# A minibinder against a RelE/ParE family toxin

A phenylalanine sits on a helix in the middle of this site, with aliphatic side chains and glutamates to one side and a histidine and a short strand to the other. It belongs to the target, a type II toxin-antitoxin system RelE/ParE family toxin from Flexithrix dorotheae.

Target sequence: MELYQVIFSHKAFEDVQEAVEWYEEQKQGLGIEFTLKLEEAKVLLESNPELYRKVEAEIRKMSLKKFPYALFYEIDEPAREVGIIAVLHHKRGPEVFKKRLKLE

The starting design was a helical minibinder of 82 residues: MSRDEEKREIYLYLFEKGYELAKRSKDKEEFRKEFYKASAELAEELQRSGSKLSFFEIILVVLAAMRATLGLAEAIEELRRQ

Predicted structure:
């Protein structure tokens, strides 16, 4: 069975780094737990990227367990890739997400 | 290259980047922003190059390098407020 390759864009990776640092400042180990939930999400997207619905054009949204963050992603079926374009807190997500679509 | 060797090379690269950024950044907020950009670029390259490191391992190495150089950036910021 061939899996999708999940790639975080550099902006999505920046989102993750900011979140991890913030959670570590709140409580030691919490950013580690956040990262583990992201890894679980990545594994799910590697096998079943169509599981989650589209929220804008071809972009899909997956909410993280335990944390108020979501992954925004698109599927490149010919390349069998899943591109994570943003990892955003629910409060900020809609505006930041829309700006990234216009710039990409 | 082994996973431990790859982690060490990534850490040293990011430490050098963080050291240079700490010297030239005006404050720790600018330092964080620029460090995240550099580490995100590296992380994207690792994902595409077939690195043996997991996403989790990459994040941990980046966090370690960030913490190691943030204190330097804070110290430089304080010295500038003489």
């Amino acid at each position: 069975m061939e899996l999708y390759q999940v790639i975080f864009s550099h902006k999505a990776f920046e989102d993750v780094q900011e979140a991890v640092e913030w959670y570590e400042e709140q409580k030691q180990g919490l950013g580690i737990e956040f990262t583990l939930k992201l890894e679980e999400a990545k594994v799910l997207l590697e096998s079943n990227p169509e599981l989650y619905r589209k929220v804008e054009a071809e972009i899909r949204k997956m909410s993280l367990k335990k944390f108020p963050y979501a992954l925004f992603y698109e599927i490149d079926e010919p390349a069998r890739e899943v591109g994570i374009i943003a990892v955003l807190h629910h409060k900020r997500g809609p505006e930041v997400f829309k700006k990234r679509l216009k710039l990409e | 290259m082994s996973r431990d060797e790859e982690k060490r090379e990534i850490y040293l690269y990011l430490f050098e980047k963080g050291y240079e950024l700490a010297k030239r950044s005006k404050d720790k907020e600018e330092f964080r922003k620029e460090f995240y950009k550099a580490s995100a670029e590296l992380a994207e390259e690792l994902q595409r190059s077939g690195s043996k490191l997991s996403f989790f391992e990459i994040i941990l190495v980046v966090l370690a390098a960030m913490r190691a150089t943030l204190g330097l950036a804070e110290a430089i910021e304080e010295l500038r407020r003489q």

All structures and binding outcomes here were computed, and none was measured. Each mutant was built on the best design so far, called the parent, and compared with it.

## The acidic edge and the central phenylalanine

The model indicated that R32→Y, in binder helix 2, weakened the interface. Arginine had formed salt bridges with target E21 and E25, whereas tyrosine only rested against E21. Binder Y36 also lost its hydrogen bond to E21. Removing a positive charge beside these carboxylates was the likely cost.

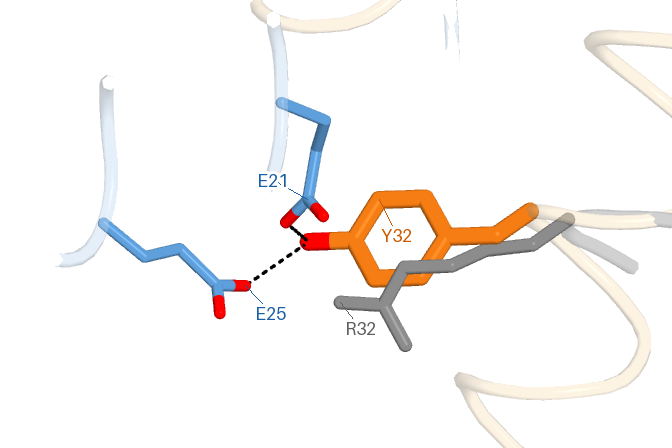
R32→Y beside target E21 and E25, with the old side chain gray, the new one orange and target residues blue. Only one of the repeated predictions is pictured each time, with dashes for its possible hydrogen bonds; a bond that most other predictions lack is treated as absent in the text.

Under Q47→K, F55→M and L63→F, predicted binding was far worse. In the parent, Q47 had hydrogen-bonded to the backbone of target F8, F55 had nestled among target F8, F13, V16, L38 and K42, and L63 had met target V20. The mutant could not be placed reliably, so no single mutation could be blamed.

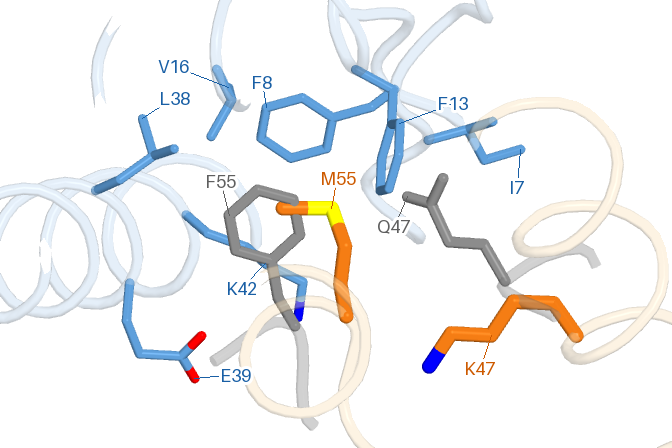
F55→M and Q47→K near target I7, F8, F13, V16, L38 and K42.

With I58→F in helix 3, predicted affinity was lowered. Isoleucine had packed against target F13, but the larger phenylalanine only grazed it. A rigid ring apparently fitted this space less well than a branched aliphatic chain.

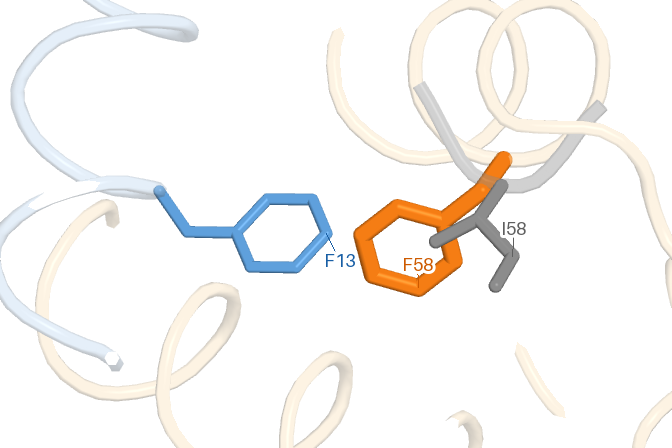
I58→F next to target F13.

Where A40→G was made in helix 2, computed affinity climbed. Alanine had pressed on target H10 and F13; glycine only brushed them, while binder E44 gained contact with target S9. Removing the methyl group may have let the helix settle more comfortably. This mutant became the parent.

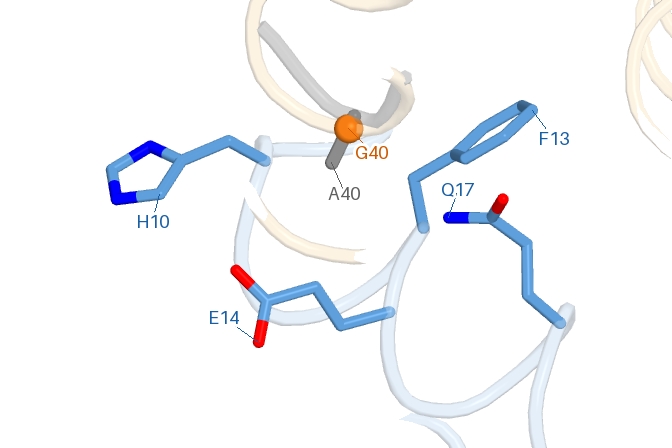
A40→G facing target H10, F13, E14 and Q17.

## The hydrophobic flank and the histidine

Modeled together, F56→L, L63→D and L70→H, all in helix 3, appeared to leave binding about the same. Phenylalanine had covered target I32, T35 and L36, and leucine reached only T35, though the backbone hydrogen bond to target E39 survived. The other two positions lost only glancing contacts. The parent was kept.

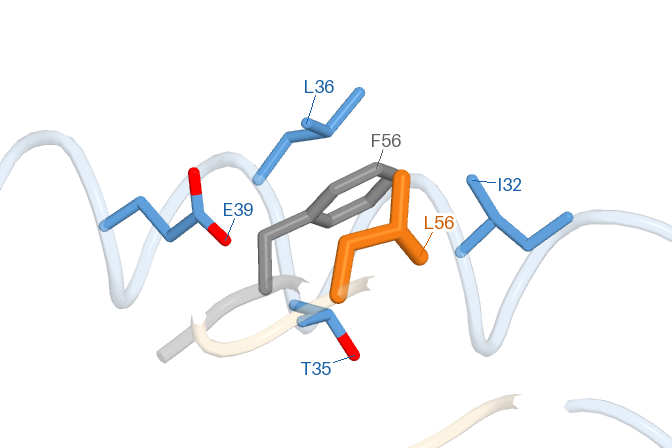
F56→L near target I32, T35, L36 and E39.

The model suggested that S54→T, in the loop before helix 3, left the interface about as strong. Both small hydroxyl side chains merely skimmed target E39. Binder F55 lost contact with target K42, at no evident cost.

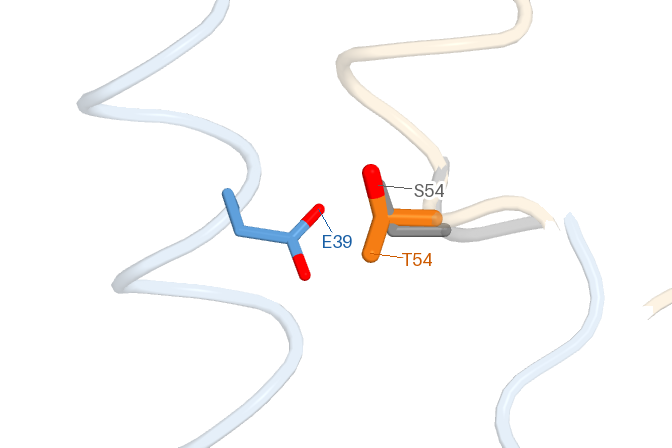
S54→T beside target E39.

Under E44→A in helix 2, computed binding was worse. Glutamate had lain against target S9 and H10, hydrogen-bonding to both the backbone and side chain of H10. Alanine still touched H10 but could accept neither bond. Binder R48 also lost its salt bridge to target E81, and Q47 its backbone bond to target Q5, suggesting that E44 steadied this whole end of the interface.

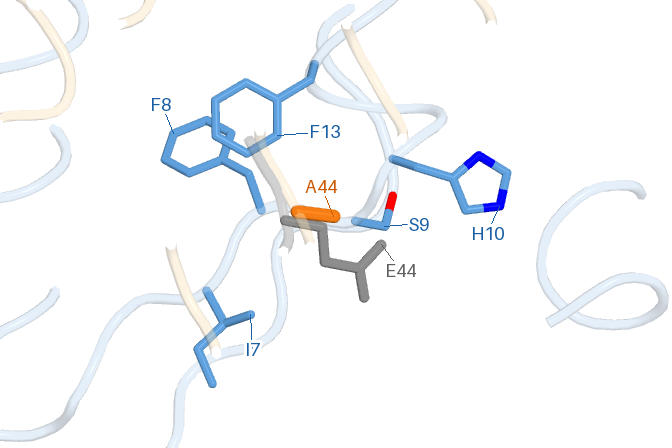
E44→A near target I7, F8, S9, H10 and F13.

## Along the target's central helix

With Y36→K in helix 2, predicted affinity was neither raised nor lowered. Lysine preserved the packing against target Q17 and E18 and replaced tyrosine's hydrogen bond to target E21 with a salt bridge. A long chain with a charged tip seemed an even trade for the ring, and the parent was retained.

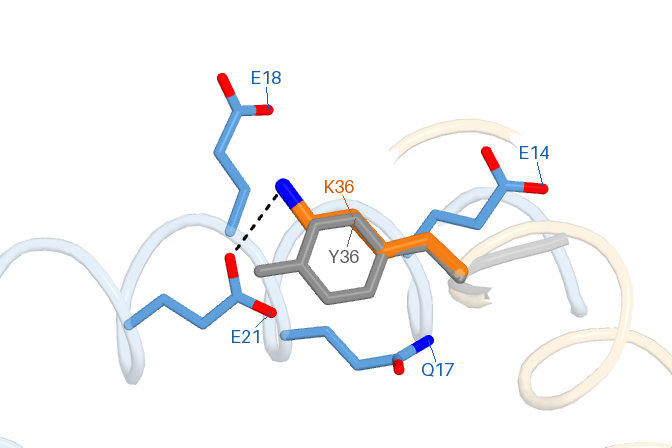
Y36→K alongside target E14, Q17, E18 and E21.

Where I59→V was made in helix 3, modeled affinity rose. Isoleucine had contacted target F13, V16 and T35, and valine kept F13 and T35. The contacts did not explain the gain, though the shorter side chain may have relieved crowding. The mutation was carried forward.

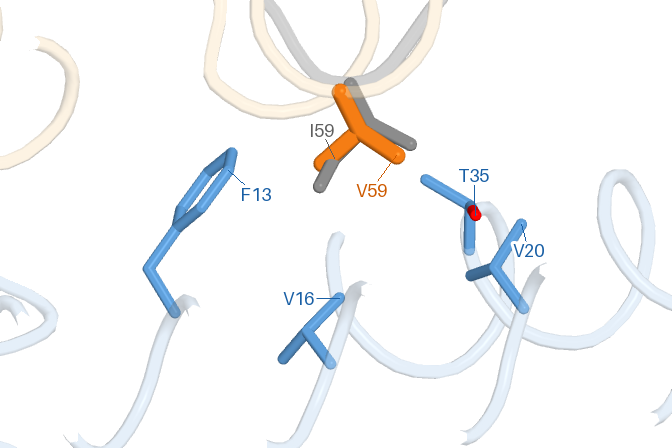
I59→V among target F13, V16, V20 and T35.

Y36→F appeared in the model to leave binding essentially unchanged. Without the hydroxyl, the hydrogen bond to target E21 disappeared, but the ring lay against target Q17, E18 and E21. That bond therefore seemed dispensable.

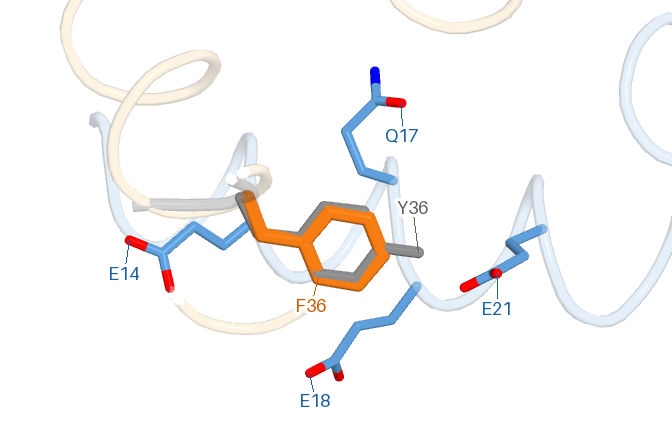
Y36→F alongside target E14, Q17, E18 and E21.

The model indicated that A43→N, F56→R and L70→M greatly weakened the interface. Asparagine still met target F13, and methionine made no lasting contact. Arginine kept T35 but gave up target I32, L36 and the backbone bond to E39, while binder E44 lost its bond to the backbone of target H10. Charge on a hydrophobic patch or extra bulk beside F13 could each have contributed.

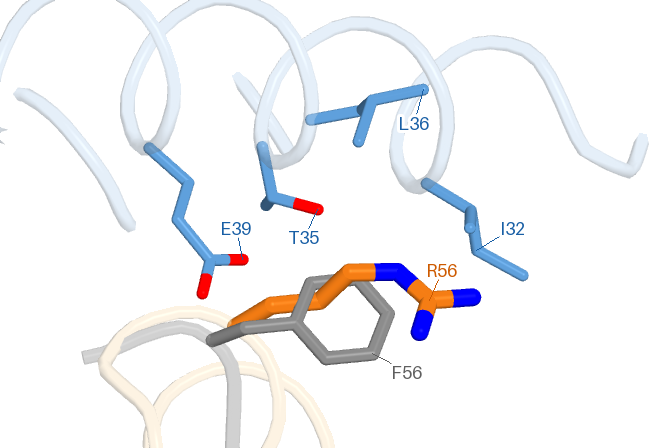
F56→R near target I32, T35, L36 and E39.

## The target face opposite helix 2

Under R32→K, predicted binding was about the same. Lysine reproduced arginine's salt bridges to target E21 and E25. Set beside the tyrosine mutant, this suggested that positive charge mattered more than the group carrying it.

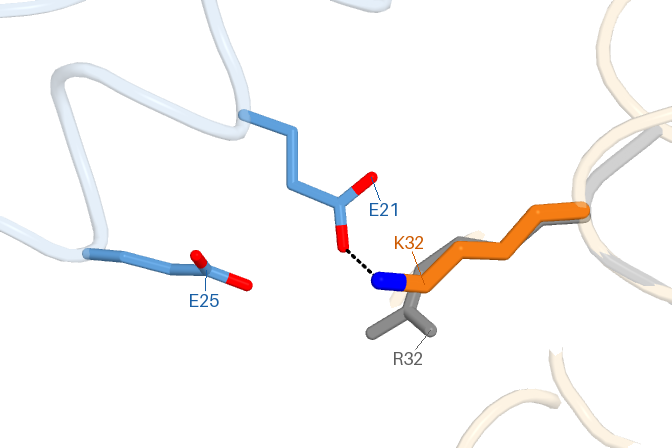
R32→K beside target E21 and E25.

With Y36→H, G40→F and E44→L, computed affinity was sharply lowered. Histidine kept the hydrogen bond to target E21 but left E18. Phenylalanine lay against target S9, H10 and F13, while leucine made none of glutamate's contacts with S9 and H10. Earlier single mutants made both bulk at position 40 and the loss of E44 plausible causes, but their shares could not be separated.

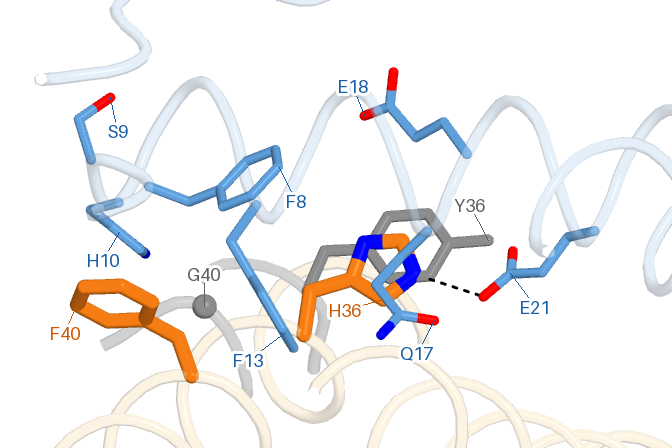
Y36→H and G40→F near target S9, H10, F13, Q17, E18 and E21.

Where R32→A, E44→K and F55→Y were made, predicted affinity fell steeply. The binder adopted a different pose, in which none of these positions held on to the target. Gone were the salt bridges to target E21 and E25, the hydrogen bonds to H10 and the aromatic packing around F8 and F13. A hydroxyl might suit that largely nonpolar pocket poorly, but F55→Y was never tested alone.

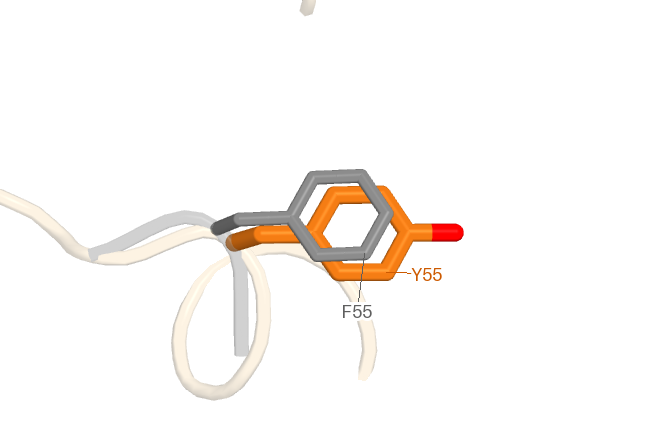
F55→Y with the old binder laid onto the new pose, where no target residue is close enough to be drawn.

Modeled together, S39→G, A43→G and E78→K appeared to enhance binding. Position 39 skimmed target F13 and Q17 both before and after, G43 touched F13 more lightly than alanine had, and position 78 in helix 3 stayed clear of the target. Binder V59 gained contact with target V16.

A flatter helix 2 may have accommodated F13 better, and the added positive charge may have suited the acidic site, but neither effect was isolated. All three mutations passed into the new parent.

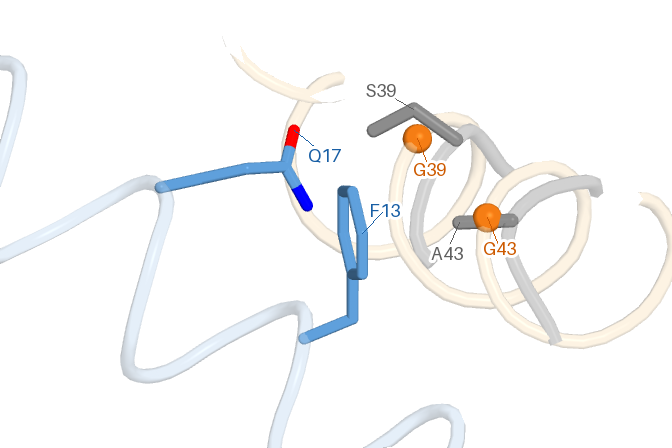
S39→G and A43→G facing target F13 and Q17.

## The rim of the site

The model suggested that L12→N, R32→K and Q82→N left binding much as it was. Position 12 in helix 1 and position 82 at the binder's C-terminus lay outside the interface. Lysine held the salt bridge to target E25 but not E21, which was apparently enough.

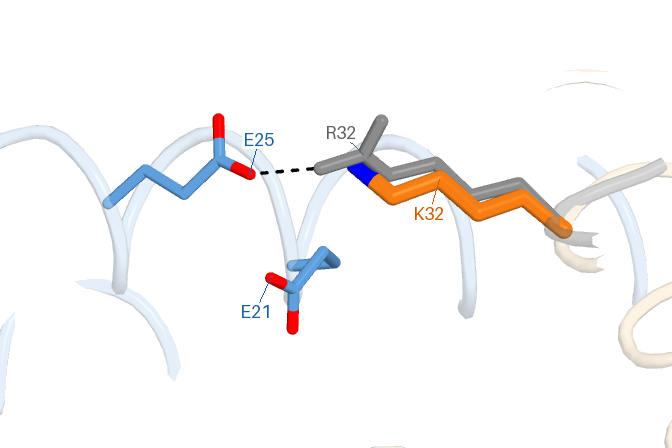
R32→K near target E21 and E25.

Under R67→G in helix 3, predicted binding was worse. Arginine had only brushed target E24 in this parent, and glycine made no contact. Binder M66 also lost target E21, Y36 lost target E14, and F56 lost its backbone bond to target E39. Less positive charge near the glutamates, or a more flexible helix, could have accounted for the decline.

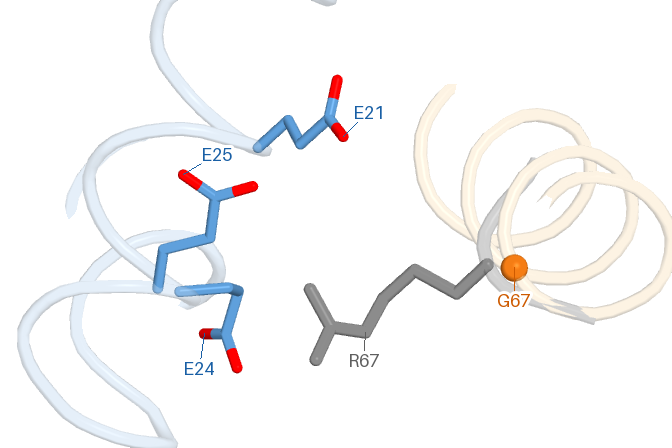
R67→G near target E21, E24 and E25.

With L60→M in helix 3, computed affinity hardly moved. Leucine had only grazed target I32, whereas the longer methionine packed against I32 and T35. The added contact brought no clear benefit.

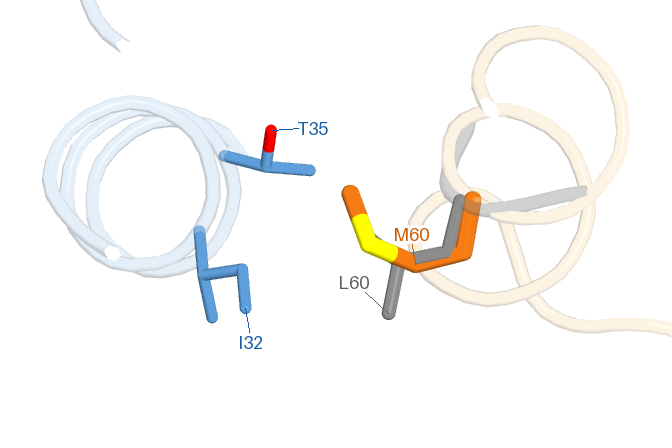
L60→M beside target I32 and T35.

Where L63→F was made alone, predicted affinity was preserved. The ring kept leucine's contact with target V20 and extended to E21 and E24, perhaps gaining little against these charged side chains. Its tolerance here suggested that the earlier triple mutant containing it had suffered mainly from Q47→K, F55→M or both.

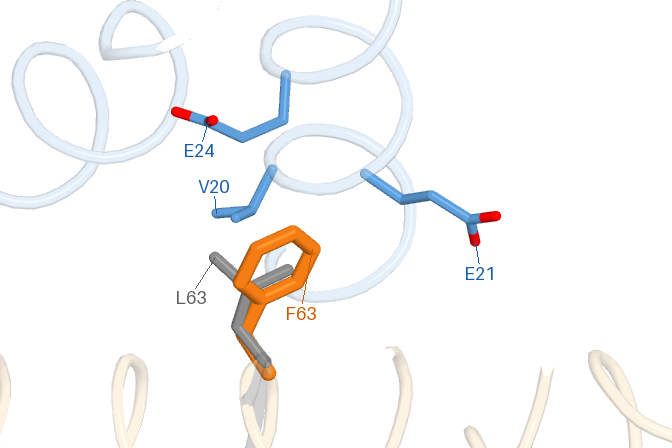
L63→F next to target V20, E21 and E24.

## What the target wants from a binder

The best design carried S39→G, A40→G, A43→G, I59→V and E78→K. It was predicted to bind far better than the starting design, with a confidently modeled interface.

Final sequence: MSRDEEKREIYLYLFEKGYELAKRSKDKEEFRKEFYKAGGELGEELQRSGSKLSFFEIVLVVLAAMRATLGLAEAIEKLRRQ

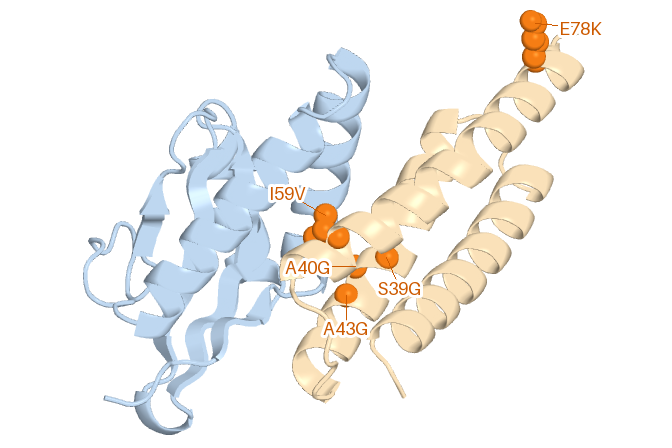
The whole final complex, with the target pale blue, the binder pale orange and side chains that differ from the start as orange spheres.

The predictions favored a close, uncrowded fit around target F13. On the binder, that meant glycine at 40, valine at 59 and isoleucine rather than phenylalanine at 58, with glycines at 39 and 43 supported only as part of a combination. Binder F55 filled the pocket beside target F8 and F13, while F56 covered target I32, T35 and L36.

Polar contacts framed this core. The predictions favored binder E44 for hydrogen bonding to target H10, arginine or lysine at 32 facing target E21 and E25, and retaining R67 near target E24. Binder Q47 bonded to the backbone of target F8, and R48 paired with target E81, although neither these nor F55 were mutated alone. Binder positions 36, 54, 60 and 63 tolerated some substitution without predicted gain.

The modeled results argued against adding bulk beside target F13, removing the binder's glutamate at H10, or stripping positive charge from the binder where it faced the acidic edge.